Q: The target is a ferric uptake regulator family protein from Dyadobacter: MTLSDRLIRYCNQNNIRYAGKRIVVALHLDQRNQYTDGDTLWRSLRTSGVKISPATVYDALNWLESAGFAERKLVDGRKNMFRVKSFVPAK

The starting binder is this nanobody: QLQLVESGGGLVQAGGSMRLSCAASGSSGNYLDGWHRQAPGKQRELVAAIWLRSTLYDDSVKGRFTISRDNTKNTVYLQMNSLKVEDTAVYYCARLELTEDFKYYWGQGTQVTVSS

Predicted starting complex, target first:
């Protein structure tokens, strides 16, 4: 139903250490509440004290999109932007 | 060295409330903090987590449990309301260190027992 429900299920179904960094990226992206490119998200994470490589951020973003947690939008034909999917409650 | 110390567990009747606390040693900062629980015969599972202002809850506790953090005390809380017998478990706080190693640190656990 919500991002929260799906992420916590993911954590419980996978190794917690492996899942934890992807959860941080997902939650940080969700807090921005807008389409965000990977470099901007990475810089925001660093400002928040997360020592994470750009490659790990992009890997997490690609995973979030492929797993259905985030949507990707190509802007100006060159820049991938990401946003956590909004789920409208039934009906 | 980072240490996590849980407190606040015990015996409570179904429908009751309880607040767990997790005091962290070391420097304050931004961490992914969470509460896990392990019921008898089951695997430890994440119940709630907090990153900055964002929170996650397992379906079984959503609407009944609230995770929060007090940065001035370097302490994470789990407020548990409308407790059910199935909430009986050992509750562990956990902190993900957000450096290169992404280490998880665990408290010793506190028993929560909900009687009918």
């Amino acid at each position: 139903m919500t991002l929260s429900d799906r992420l916590i299920r993911y954590c419980n179904q996978n190794n917690i250490r492996y899942a934890g960094k992807r959860i941080v990226v997902a939650l940080h992206l969700d807090q921005r509440n807008q389409y965000t490119d990977g470099d901007t998200l990475w810089r925001s994470l660093r400002t928040s004290g997360v020592k994470i490589s750009p490659a790990t951020v992009y890997d997490a973003l690609n995973w979030l999109e492929s797993a259905g947690f985030a949507e990707r939008k190509l802007v100006d034909g060159r820049k991938n932007m990401f946003r956590v999917k909004s789920f409208v409650p039934a009906k | 060295q980072l240490q996590l110390v849980e407190s606040g567990g015990g015996l409570v009747q179904a429908g009751g409330s309880m607040r767990l606390s997790c005091a962290a040693s070391g420097s304050s900062g931004n961490y992914l903090d969470g509460w896990h629980r392990q019921a008898p015969g089951k695997q430890r599972e994440l119940v709630a987590a907090i990153w900055l202002r964002s929170t996650l809850y397992d379906d079984s506790v959503k609407g009944r449990f609230t995770i929060s953090r007090d940065n001035t005390k370097n302490t994470v809380y789990l407020q548990m309301n409308s407790l059910k017998v199935e909430d009986t478990a050992v509750y562990y706080c956990a902190r993900l260190e957000l450096t290169e190693d992404f280490k998880y640190y665990w408290g010793q656990g506190t028993q929560v027992t909900v009687s009918s």

How does it sit on the target?

A: All structures and outcomes here are computed rather than measured, with each mutation judged by how its predicted interface scores. Numbering runs sequentially along each chain.

The binder lies across a largely helical surface. Its CDR2 residues Trp51 and Leu56 meet around target Leu27, while framework Leu46 covers target Ile8 and Cys11. CDR3 reaches from target Ile16 to the loop at Val50, Lys51 and Ile52.

Q: Binder Arg53 has no stable partner on the target. What does R53Y do?

A: It is predicted to be tolerated, and the start remains the best design so far. The tyrosine only grazes target Gln31, probably too little to matter.

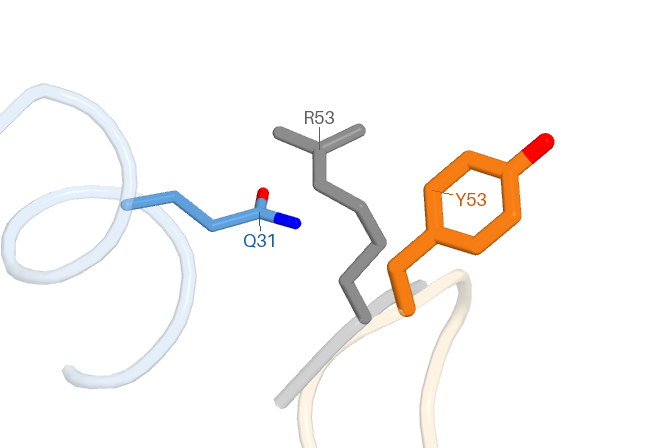
R53Y near target Gln31, with the old side chain gray, the new one orange and target residues blue. Dashes in these pictures mark polar contacts in a single prediction; a bond that most other predictions lack is treated as absent in the text.

Q: In CDR3, Phe102 rests on target Lys21 and Ile52, and Tyr104 on target Ile16 and Arg17. How does F102W/Y104Q compare?

A: It is predicted to strengthen binding, and both mutations are kept. Trp102 adds target Val24 and Val50 and a hydrogen bond to the Lys51 backbone, while Gln104 scarcely reaches target Ile16. Tryptophan's larger ring and NH donor may explain the gain, though neither mutation is tested alone.

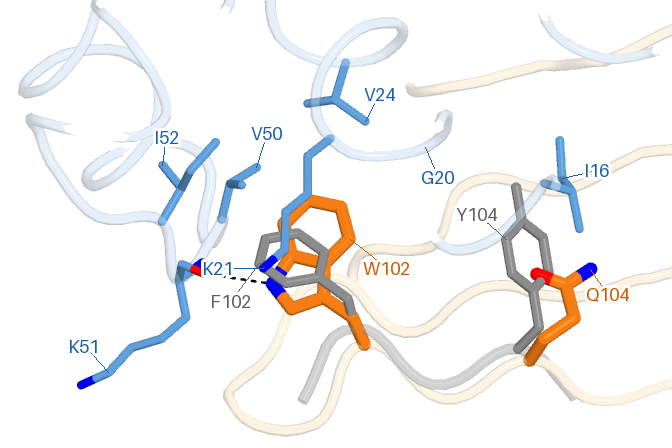
F102W/Y104Q with target Ile16, Lys21, Val24 and Val50 to Ile52.

Q: What about Y31R/L96E? Binder Tyr31 makes no lasting contact, and Leu96 lies against target Gly20.

A: The predicted effect is negative. Arg31 finds no partner, and Glu96 hardly meets target Gly20. Lost packing could contribute, but the two effects cannot be separated.

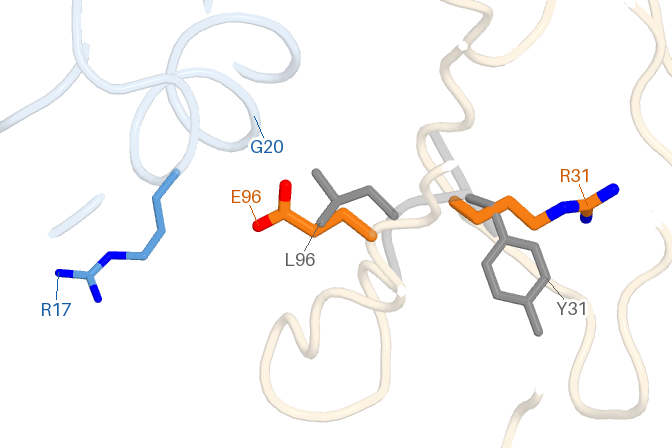
Y31R/L96E with target Arg17 and Gly20.

Q: And D58F/E100G, where binder Asp58 touches target Ile8 and Glu100 brushes target Lys51?

A: Predicted affinity is about unchanged, so neither is kept. Phe58 spreads over target Asp5, Ile8 and Arg9, and Gly100 still brushes target Lys51. The added contact brings no evident net benefit.

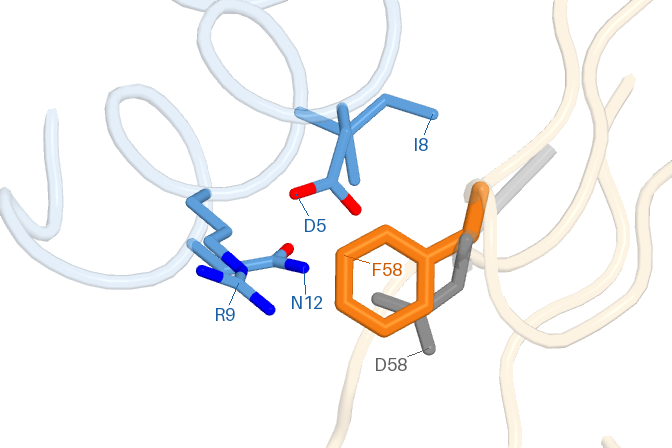
D58F with target Asp5, Ile8 and Arg9.

Q: Binder Asn30 hydrogen-bonds to the backbone of target Ser48, and Leu56 nestles among target Ser4, Leu7, Ile8, Ile23 and Leu27. What follows from N30T/L56F?

A: It is predicted to weaken binding greatly. Thr30 keeps the bond and adds target Gly49, but Phe56 loses target Leu7, and binder Leu32 and Ser54 lose packing too. The ring may fit poorly in leucine's place.

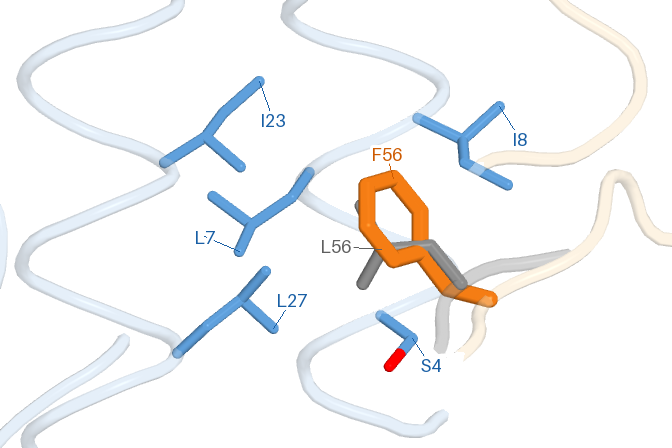
L56F, from N30T/L56F, with target Leu7, Ile8 and Leu27.

Q: What does L56F do alone in that pocket?

A: Predicted affinity decreases, though less steeply. Phe56 again misses target Leu7, and new CDR3 backbone bonds to target Arg17 do not compensate. Both side chains are hydrophobic, so shape is the likely problem.

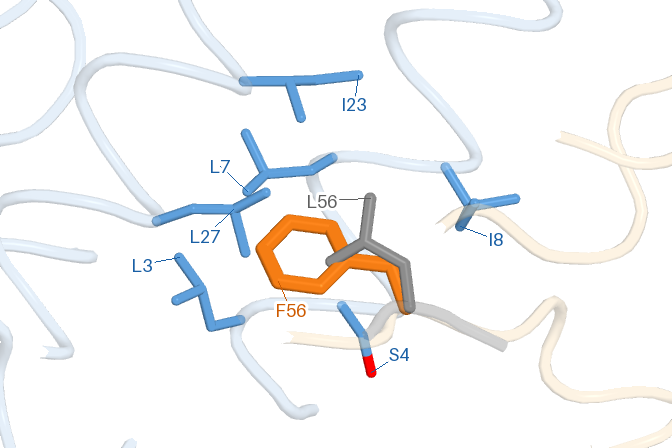
L56F alone, with target Ser4, Leu7, Ile8, Ile23 and Leu27.

Q: How does L96D fare, replacing the leucine beside target Gly20?

A: It is level by the score and is not kept. Asp96 only skims Gly20, which binder Trp102 now covers, perhaps making up the loss. Negative charge here is therefore not necessarily costly.

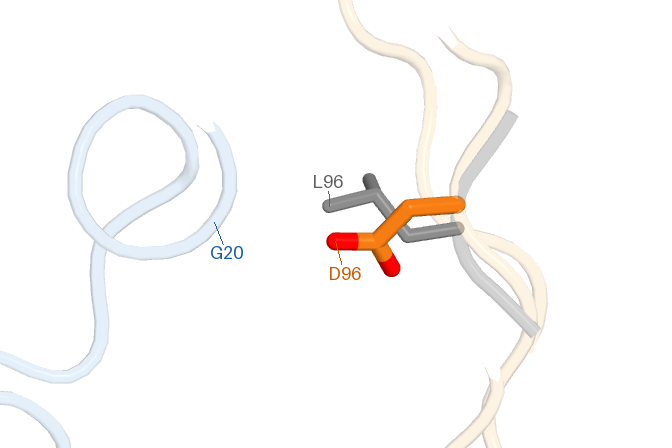
L96D beside target Gly20.

Q: Binder Leu98 contacts target Val24 and Val50 and pairs backbones with target Lys51. What about L98I?

A: It is predicted to be tolerated, without displacing the best design so far. Ile98 loses the packing but retains the backbone hydrogen bond, which may be the more important interaction.

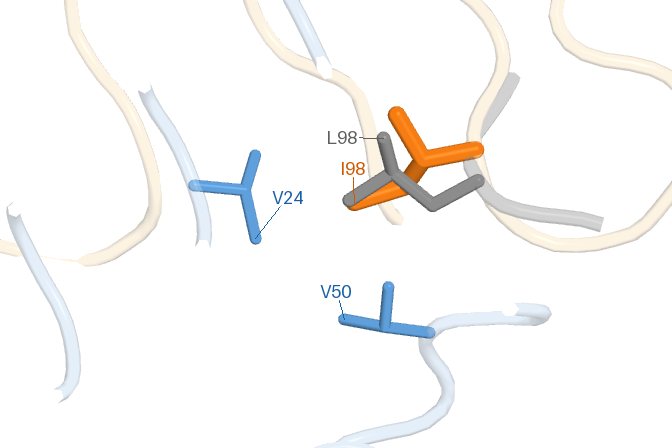
L98I with target Val24 and Val50.

Q: Binder Lys103 has no consistent target contact. What happens with K103E?

A: Predicted affinity increases, and the mutation carries forward. Glu103 forms a salt bridge with target Arg17, although binder Trp102 loses target Ile52. Reversing the charge plausibly turns a nearby positive residue into a partner.

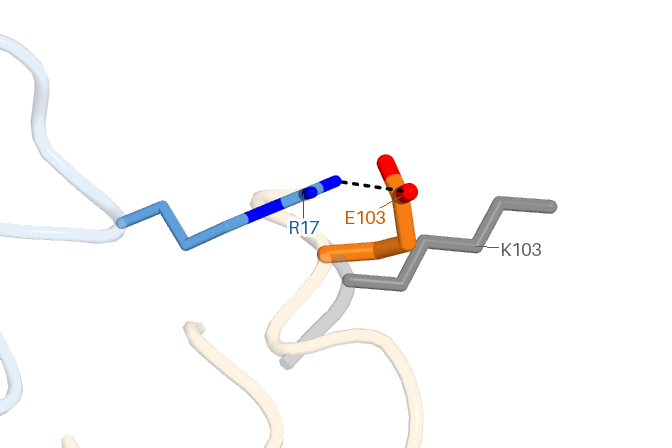
K103E with target Arg17.

Q: How about N30D/L96W, at the residues touching target Ser48 and Gly20?

A: This trial is far inferior by the score. Asp30 loses the Ser48 backbone bond, possibly because it lacks asparagine's amide donor. Trp96 stays on target Gly20, but packing shifts elsewhere, with binder Leu46 leaving target Cys11. Either mutation could be responsible.

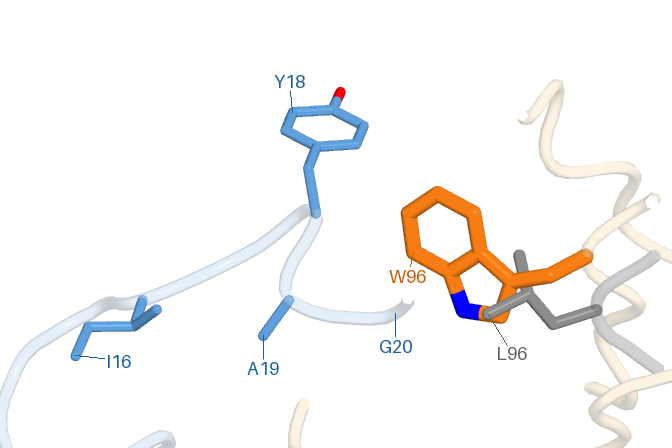
L96W with target Ile16, Tyr18, Ala19 and Gly20.

Q: Binder Leu56 fills its pocket by target Leu7, and Trp102 spans target Arg17, Gly20, Lys21, Val24 and Val50. What does L56S/W102Q do?

A: It is predicted to be severely damaging. The binder can no longer be placed reliably, so new contacts cannot be read. Two smaller, polar side chains probably remove too much hydrophobic packing.

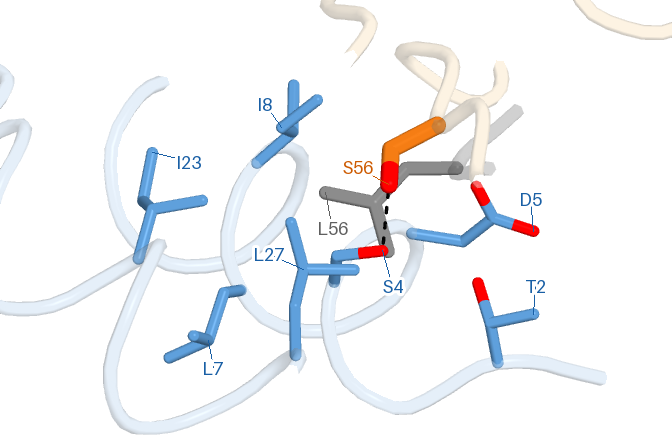
L56S with target Ser4, Leu7, Ile8 and Leu27.

Q: And S54L/D101Y? Binder Ser54 touches target Leu27 and hydrogen-bonds to Gln31, while binder Asp101 just reaches target Arg17.

A: The predicted effect is neutral, and the pair is left behind. Leu54 trades the hydrogen bond for packing against target Gln31, perhaps an even exchange, and Tyr101 stays peripheral.

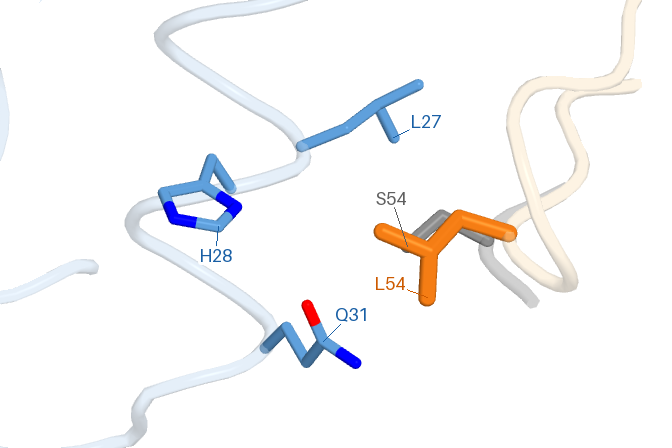
S54L with target Leu27, His28 and Gln31.

Q: L56Y/Q104W changes the pocket leucine and the glutamine now resting on target Ile16. How does it compare?

A: Predicted affinity decreases sharply, and no dependable binding arrangement emerges. Given L56F, an ill-fitting ring at binder position 56 is a reasonable suspect, though Trp104 may contribute.

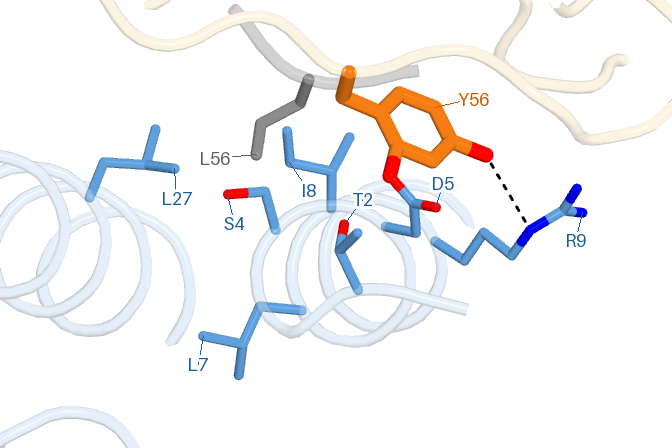
L56Y with target Ser4, Leu7, Ile8 and Leu27.

Q: Binder Asp58 sits on target Ile8, near the similarly charged Asp5, and binder Leu96 still meets target Gly20. What of D58L/L96Y?

A: It is predicted to weaken binding. Leu58 keeps target Ile8 without the repulsion, and Tyr96 adds target Ile16 and Arg17, including a hydrogen bond to the latter's backbone. These contacts do not explain the decline.

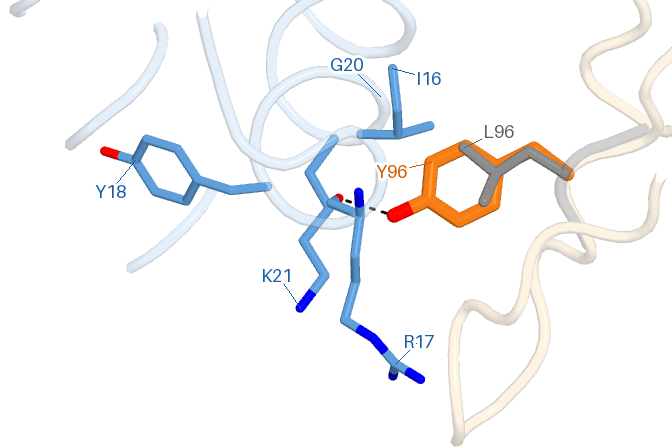
L96Y with target Ile16, Arg17 and Gly20.

Q: Binder Trp51 covers target Val24, Leu27, His28, Leu45 and Val50, while Leu52 grazes target Ser48. What does W51V/L52F give?

A: A tie by the score, so the best design so far stands. Val51 retains only target Leu27, but Phe52 settles against target Ser48 and Val50, possibly offsetting the missing ring.

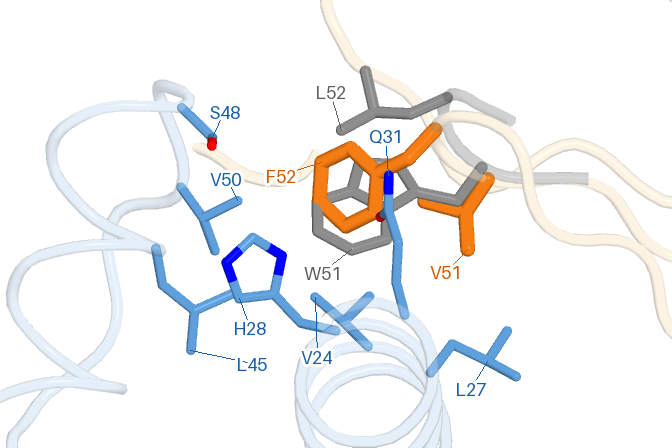
W51V/L52F with target Val24, Leu27, Ser48 and Val50.

Q: And S28K/W51Y, which changes that same tryptophan and a CDR1 serine with no regular target contact?

A: It is predicted to be advantageous and becomes the best design so far. Tyr51 keeps the packing except at target Leu45 and hydrogen-bonds to target His28. Binder Ser54 switches its bond from target Gln31 to the Leu27 backbone. Binder Lys28 has no stable partner, so tyrosine seems the likelier cause, but it is not isolated.

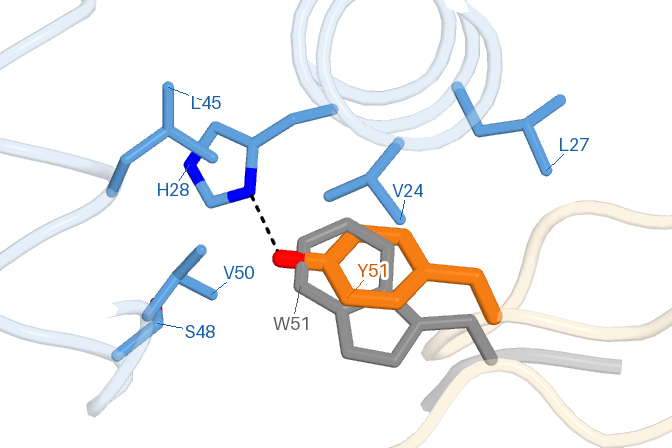
W51Y with target Val24, Leu27, His28 and Val50.

Q: What does Y51F do, removing the hydroxyl from the ring bonded to target His28?

A: Predicted affinity holds about steady, and tyrosine stays. Phe51 loses the bond but regains target Leu45, suggesting that the hydroxyl is dispensable when the ring packs well.

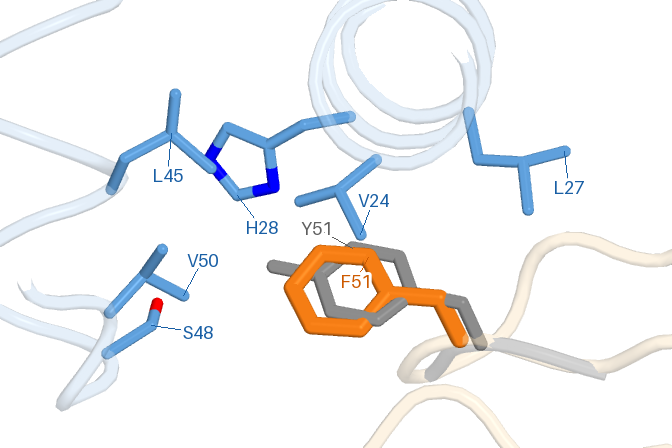
Y51F with target Val24, His28, Leu45 and Val50.

Q: Which design ranks highest overall?

A: The variant with S28K/W51Y/F102W/K103E/Y104Q is far superior to the start by the score: QLQLVESGGGLVQAGGSMRLSCAASGSKGNYLDGWHRQAPGKQRELVAAIYLRSTLYDDSVKGRFTISRDNTKNTVYLQMNSLKVEDTAVYYCARLELTEDWEQYWGQGTQVTVSS

Its interface is confidently predicted, although the salt bridge from binder Glu103 to target Arg17 is not evident in this model.

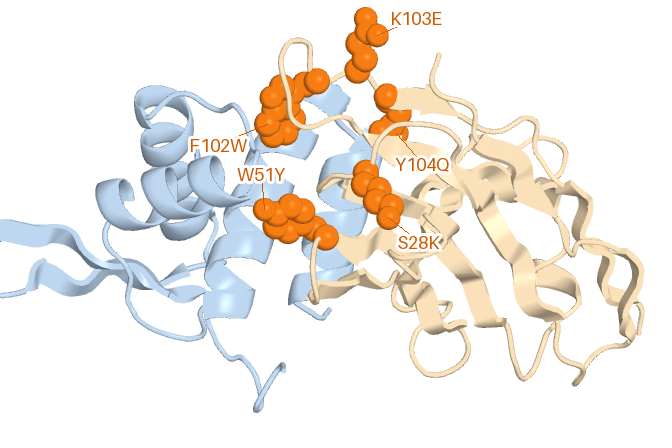
The final complex, with the target pale blue, the binder pale orange and side chains that differ from the start as orange spheres.

Q: What does this target want from a binder?

A: The predictions favor leucine at binder position 56, against target Leu7, Ile8 and Leu27, and tyrosine or phenylalanine at 51, over target Val24, His28 and Val50. In CDR3 they favor Trp102 bridging the target's helix and loop, accompanied by Gln104, an acidic residue at 103, and backbone pairing from 98 to target Lys51. Binder Leu46 and Asn30 keep their contacts in the final design, while positions 53 and 98 tolerate the substitutions tried.

They argue most clearly against an aromatic ring at binder position 56. On the weaker evidence of paired mutations, they also disfavor large rings at 96, aspartate at 30, and making 56 and 102 polar together.